The target is a bacterial fluoroacetyl-CoA-specific thioesterase-like domain-containing protein.

Target sequence: MKIGIKGDTSFTVTKEMLASQDGDDTLEVFSTPTMVLKIERTAALSVLPFMEEGYTMVGVKIDVQHTAATLEGMKVFVHTELIDISENGKFLTFKAEVSNEKGVIGTGTHVRAIVNKKRFMEKLRAAVSEG

Starting antibody Fv, with heavy (HC) and light (LC) chains each numbered sequentially: VH: EVQLVQSGAEVKKPGSSVKVSCKASGYTFNFGTIHWVRQAPGQGLEWIGEIYLKNGKTNYNQKFKDRATLTVDKSTSTAYMELSSLRSEDTAVYYCARQQLDVKKGRTIIIWGQGTLVTVSS VL: DIQMTQSPSSVSASVGDRVTITCKASQGIRKALAWYQQKPGKSPKLLIYAVGYKASGVPSRFSDSGSGTDFTLTISSLQPEDFATYFCQQLYFTPYTFGGGTKVEIK

Co-folded model of the target and the binder:
């Protein structure tokens, strides 16, 4: 796992990606929740080949500014880069830049934690059972 | 539809240079990476290098570092690979390839150009 | 450089046969590996990326496994269109080296 790993994806904005589909805004523009989802998945997928067997990652923090609107049918481009790995190797920090055909529409950072799948679920189940 | 279309076959003399182009249709060269790979006749594949489209940063296989130059022209959506000081062992098909993520499907997409035959003979 | 040792170099097989191809990396590469299919006169086509992530349109008969240094591509029931050369490529550390290839031929 090395600083500098990049994720790059693109997609065309569909009706299902609009703020009007999220139920809290009637504007027919690319929604902030969808931008957040695309950033998270791009970052996770970009580092997937470098994960140890039995390990996965979970989202910890995401901070995104959505700075310009995008219409249905326009293309959106998502770029992520791994910019920091914590001293113990557990936390991965990504920067993100999102653009459409006219320019940058969002920026942010995202933090994910590396966890052992089996141990994480065992601890969670044990904690719930004790309560 | 996204395609990578490469320039036509070339015949070169030893000591000369070749510049292979790789043009993307229906795609903006603002993000992602173009890789260059070659395949000698009847042989395996050899990675030459990569160029990051956002900032033009390159990484080269050390074997080619002194002879290969990767560039991009964003205005024409065209990537270039130039190989200098050609030798007979540089005879190969040269490919460009573009890597991107399909986040919806959780997959990686790698699109290859059709290849460009470069023949080096005296 | 990370060397990728691919075996066998060729295999002669019949339609319906199970074909197994292996790649061994000279050092650990986690799951940073790609499998490609190449037919004569054509460019390579991605089959599977990062162990288990099949490209669009790749039939269910293709699968892979492995982590670290030892990787396997399996074709569970060989079809006429599967006669081709197969390559692995490590994507862990530059230069992103390929295996030597495995030619799957009609018996």
């Amino acid at each position: 796992m090395k600083i500098g790993i990049k994720g790059d994806t693109s997609f065309t904005v569909t009706k299902e990606m609009l703020a009007s589909q999220d139920g809290d805004d009637t504007l027919e523009v690319f929604s902030t929740p969808t931008m957040v989802l695309k950033i998270e998945r791009t970052a996770a997928l970009s580092v997937l080949p470098f994960m140890e067997e039995g390990y996965t990652m979970v989202g910890v923090k995401i901070d995104v500014q959505h700075t310009a609107a995008t219409l249905e049918g326009m293309k959106v481009f998502v770029h992520t880069e791994l910019i920091d790995i914590s001293e113990n190797g557990k936390f991965l920090t990504f920067k993100a830049e999102v653009s459409n055909e006219k320019g940058v529409i969002g920026t942010g950072t995202h933090v994910r934690a590396i966890v052992n799948k089996k141990r994480f679920m065992e601890k969670l189940r044990a904690a719930v059972s004790e309560g | 539809e996204v395609q990578l279309v490469q320039s036509g076959a070339e015949v070169k003399k030893p000591g000369s240079s070749v510049k292979v182009s790789c043009k993307a249709s229906g795609y903006t060269f603002n993000f992602g990476t173009i890789h260059w790979v070659r395949q000698a006749p009847g042989q395996g594949l050899e990675w030459i290098g990569e160029i990051y489209l956002k900032n033009g940063k390159t990484n080269y296989n050390q074997k080619f570092k002194d002879r290969a130059t990767l560039t991009v022209d964003k205005s024409t959506s065209t990537a270039y690979m130039e190989l200098s000081s050609l030798r007979s062992e540089d005879t190969a098909v040269y490919y460009c390839a573009r890597q991107q993520l399909d986040v919806k499907k959780g997959r990686t997409i790698i699109i290859w150009g059709q290849g460009t035959l470069v023949t080096v003979s005296s | 450089d990370i060397q990728m040792t691919q075996s066998p170099s060729s295999v002669s097989a019949s339609v319906g046969d199970r074909v197994t191809i292996t790649c061994k990396a000279s050092q650990g590469i986690r799951k940073a590996l790609a499998w490609y299919q190449q037919k004569p006169g054509k460019s390579p086509k991605l089959l599977i990326y990062a162990v288990g992530y099949k490209a669009s349109g790749v039939p269910s008969r293709f699968s892979d496994s492995g982590s670290g240094t030892d990787f396997t591509l399996t074709i569970s029931s060989l079809q006429p269109e599967d006669f081709a050369t197969y390559f692995c490529q490590q994507l862990y550390f530059t230069p992103y080296t390929f295996g030597g290839g495995t030619k799957v031929e009609i018996k």

All structures and binding outcomes here come from a prediction model and its scoring of the interface, not from experiments.

What happens on mutating HC phenylalanine 31 to arginine in CDR-H1? Binding is predicted to weaken greatly, so the starting design remains the incumbent. Phe31 rests against target Asp8, Thr9, Ser10 and Phe77, whereas the variant cannot be placed reliably. This strand surface probably suits a flat ring better than a flexible, charged chain.

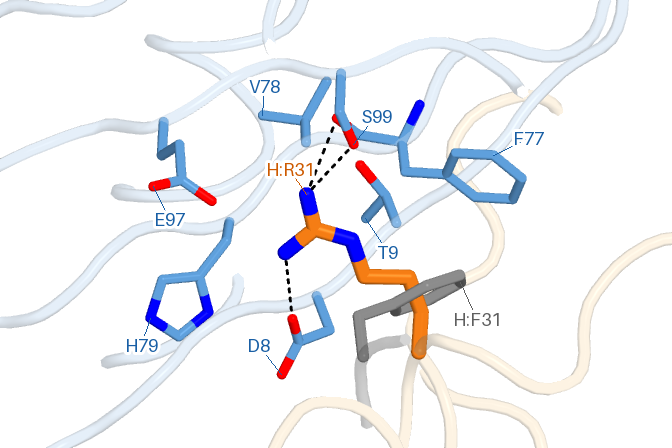
HC phenylalanine 31 to arginine near target Asp8, Thr9 and Phe77, with the old side chain gray, the new one orange and target residues blue. Throughout, dashed lines are the polar contacts of just the one model drawn; the discussion ignores those that don't recur across predictions.

What if HC phenylalanine 31 to arginine comes with HC leucine 101 to valine in CDR-H3? The pair is far inferior by the score, with no dependable binding geometry. The incumbent's Leu101 nestles against target Gly7, Asp8, Leu45 and Ser46. Valine might not reach as far, but Arg31 alone is already very damaging, leaving valine's effect unknown.

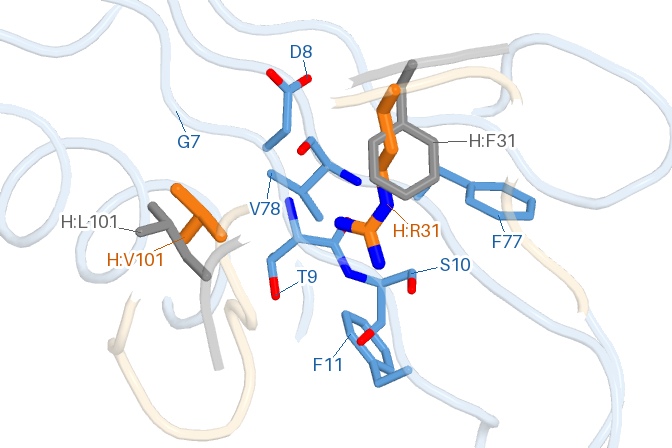
HC phenylalanine 31 to arginine and leucine 101 to valine, overlaid on the incumbent's pose near target Gly7, Asp8 and Phe77.

How do HC threonine 28 to tryptophan and glycine 32 to histidine fare in CDR-H1? They are predicted to impair binding severely. The original residues only graze target Phe77 and Asp8, respectively, and the variant's position is uncertain. Either larger side chain could crowd the loop.

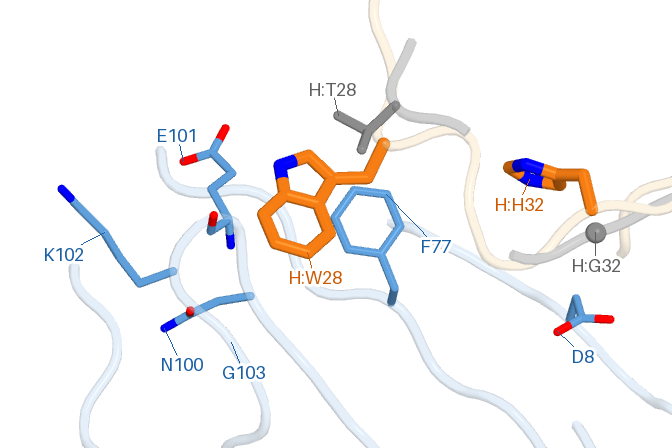
HC threonine 28 to tryptophan and glycine 32 to histidine, with target Asp8 and Phe77.

What does HC lysine 57 to glutamate do in CDR-H2? It is predicted to strengthen binding, and this variant becomes the incumbent. Lys57 has no stable partner, while Glu57 forms a salt bridge with target Lys6. Putting an opposite charge beside that lysine likely explains the gain.

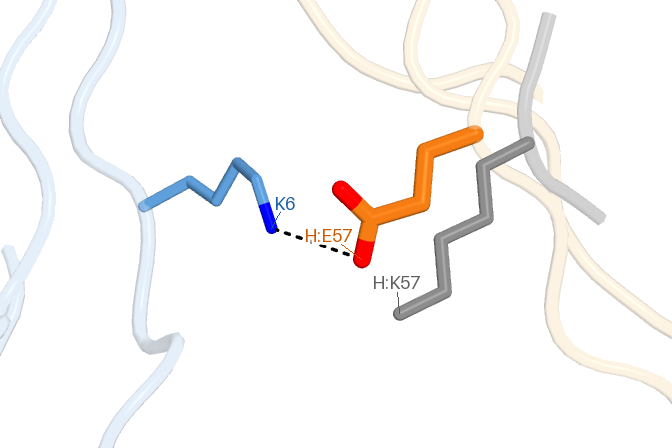
HC lysine 57 to glutamate beside target Lys6.

How does LC tyrosine 53 to asparagine in CDR-L2 compare? It is inferior by the score and is dropped. The ring lies against target Leu48, which the small, polar asparagine hardly reaches, suggesting that hydrophobic coverage matters here. LC Arg30 also loses its hydrogen bond to the backbone of target Phe50.

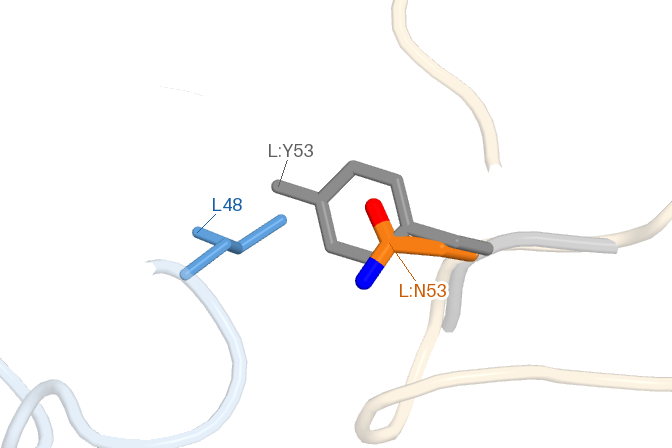
LC tyrosine 53 to asparagine beside target Leu48.

What follows from HC valine 103 to tyrosine in CDR-H3 plus LC alanine 32 to isoleucine in CDR-L1? Predicted binding weakens sharply, and no trustworthy complex emerges. In the incumbent, Val103 fits against target Thr9, Arg41 and Thr42, while Ala32 meets target Pro49 and Phe50 and shares a backbone hydrogen bond with the proline. Either site may lack room for extra bulk.

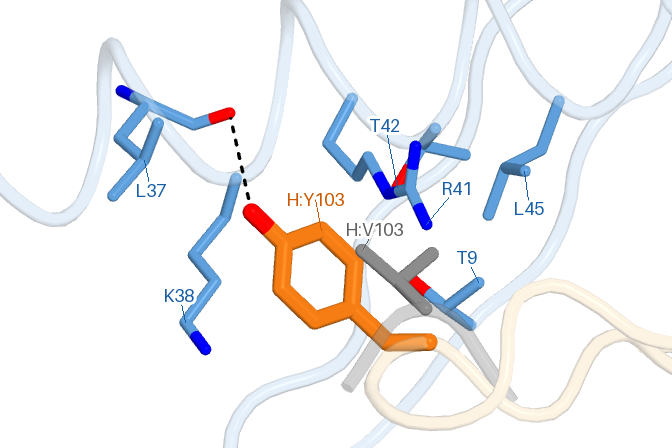
HC valine 103 to tyrosine among target Thr9, Arg41 and Thr42.

What about HC arginine 107 to leucine in CDR-H3 with LC phenylalanine 93 to serine in CDR-L3? Together they are predicted to improve binding, and both are kept. Either residue at HC 107 just brushes target Leu45, while Ser93 gives up most of the ring's contact with target Lys2. These contacts neither explain the gain nor single out one mutation.

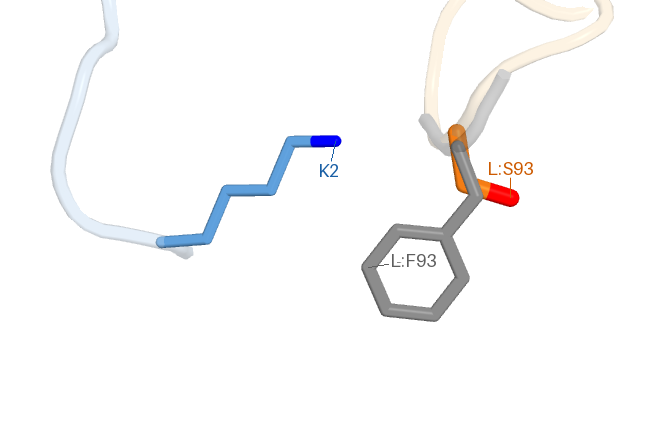
LC phenylalanine 93 to serine beside target Lys2.

How does the framework mutation LC tyrosine 49 to glutamate fare? It is far inferior to the incumbent by the score. Tyr49 leans on target Pro49, but glutamate makes no lasting contact, consistent with proline favoring an aromatic neighbor. Elsewhere, HC Leu101 shifts its packing from target Asp8 to Thr9 and loses its backbone hydrogen bond to Thr9, and HC Lys54 stops packing against target Glu97.

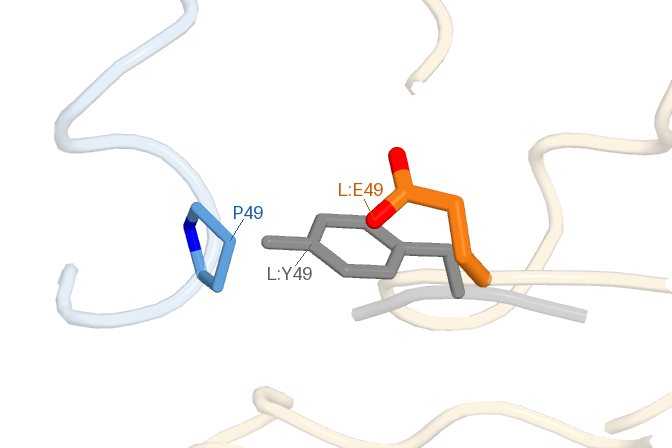
LC tyrosine 49 to glutamate beside target Pro49.

What is the effect of HC glutamine 100 to threonine in CDR-H3? The variant is superior by the score and becomes the incumbent. Both residues only skim target Asp8, so the contacts offer no explanation.

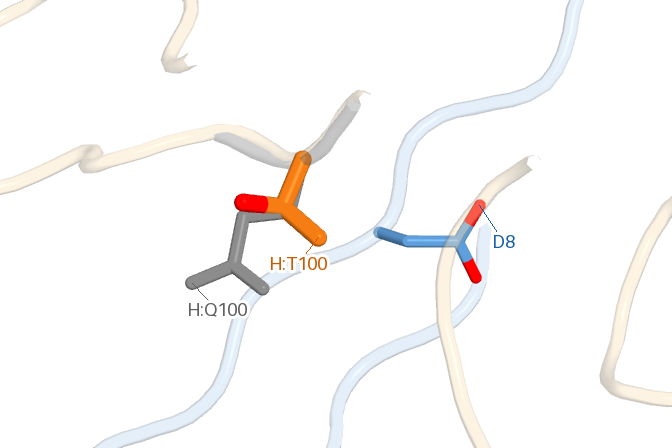
HC glutamine 100 to threonine near target Asp8.

What if LC lysine 31 to histidine in CDR-L1 accompanies LC alanine 50 to asparagine in CDR-L2? Predicted binding is about unchanged, and the incumbent stays. His31 trades a salt bridge with target Glu53 for hydrogen bonds to that residue and the target's Met51 backbone, plus packing against Pro49. Asn50 contacts that proline as alanine does. However, LC Arg30 and Ala32 lose their hydrogen bonds to the target backbone, so gains and losses may cancel.

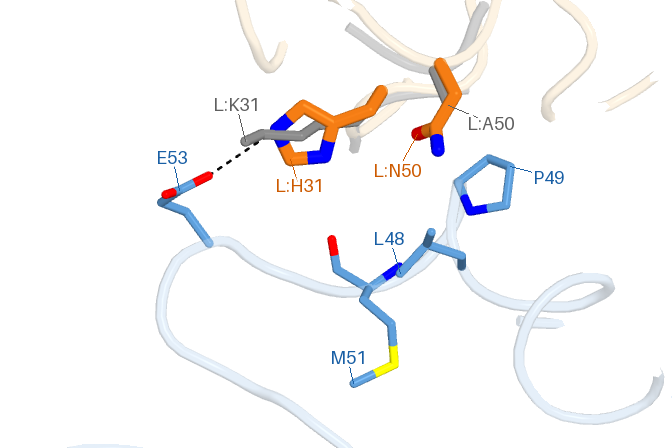
LC lysine 31 to histidine and alanine 50 to asparagine, with target Pro49, Met51 and Glu53.

How do HC asparagine 30 to methionine in CDR-H1 and LC lysine 31 to methionine compare? They roughly tie with the incumbent by the score and are not kept. HC 30 loses a faint contact with target Phe77. LC Met31 retains the backbone hydrogen bond to target Pro49 and adds packing there, perhaps offsetting the lost salt bridge to target Glu53.

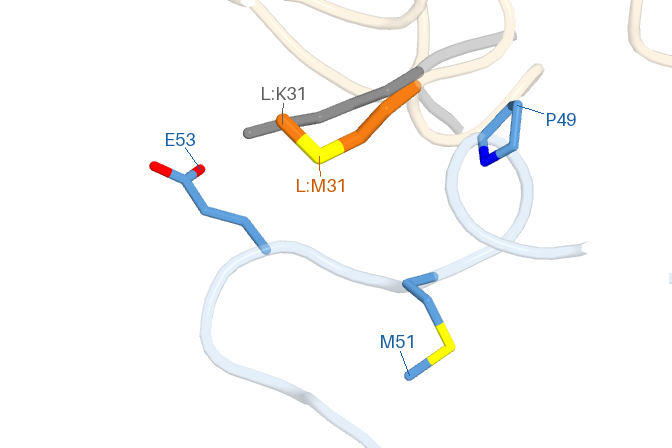
LC lysine 31 to methionine near target Pro49, Met51 and Glu53.

What does HC glycine 32 to arginine do? It is predicted to impair binding greatly, leaving no reliable placement. Glycine makes only marginal contact with target Asp8, yet both variants that enlarge it fare badly. Space or backbone flexibility may matter more here than a possible charge pair.

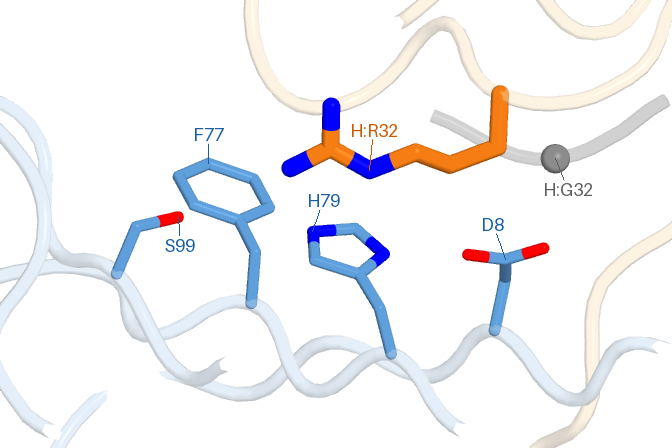
HC glycine 32 to arginine near target Asp8, Phe77 and His79.

What comes of HC asparagine 30 to phenylalanine with HC lysine 104 to aspartate in CDR-H3? The pair is predicted to strengthen binding and is carried forward. Lys104 has no consistent partner, whereas Asp104 forms salt bridges with Lys38 and Arg41 on a target helix. Phe30 loses asparagine's light touch on target Phe77, but neighboring HC Phe29 now settles against that ring. The charge match is a plausible cause, although neither mutation is tested alone.

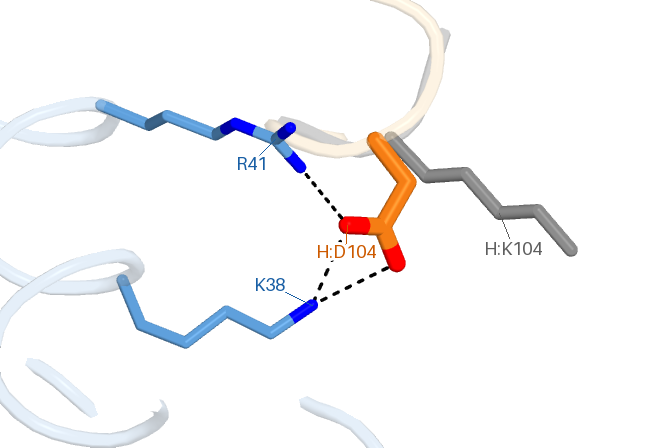
HC lysine 104 to aspartate beside target Lys38 and Arg41.

How does HC threonine 100 to histidine fare? It is about level by the score, so threonine stays. Both scarcely reach target Asp8, and histidine's showing argues against small size as the reason threonine outranks glutamine.

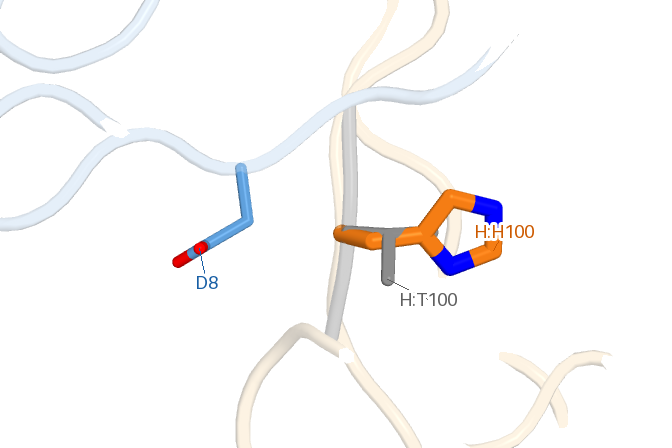
HC threonine 100 to histidine near target Asp8.

The best design overall carries HC Phe30, Glu57, Thr100, Asp104 and Leu107, with LC Ser93. It is far superior to the start by the score, and its interface is modelled with confidence.

Its sequence: VH: EVQLVQSGAEVKKPGSSVKVSCKASGYTFFFGTIHWVRQAPGQGLEWIGEIYLKNGETNYNQKFKDRATLTVDKSTSTAYMELSSLRSEDTAVYYCARQTLDVDKGLTIIIWGQGTLVTVSS VL: DIQMTQSPSSVSASVGDRVTITCKASQGIRKALAWYQQKPGKSPKLLIYAVGYKASGVPSRFSDSGSGTDFTLTISSLQPEDFATYFCQQLYSTPYTFGGGTKVEIK

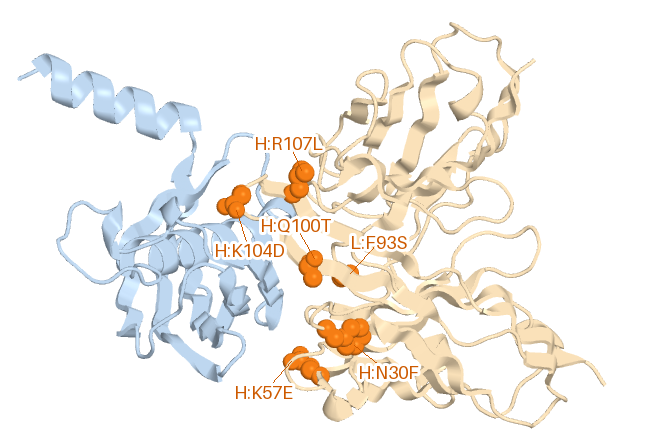
The final complex, with the target pale blue, the binder pale orange and side chains that differ from the start as orange spheres.

For this target, the predictions favor a nonpolar core with matched charges around it. Along the target's strands and adjoining helix, that means an aromatic ring at HC 31, leucine at HC 101 with its backbone hydrogen bonds, and a compact valine at HC 103. Around target Leu48 and Pro49, they favor aromatics at LC 53 and 49, with a small residue retained at LC 32. Acidic side chains suit HC 57, facing target Lys6, and probably HC 104, facing target Lys38 and Arg41. LC 31 and HC 100 allow some variety.

The predictions argue against arginine at HC 31, replacing either of those LC tyrosines with a smaller polar residue, and bulk in place of HC Gly32. Enlarging HC 103 and LC 32 together is also disfavored.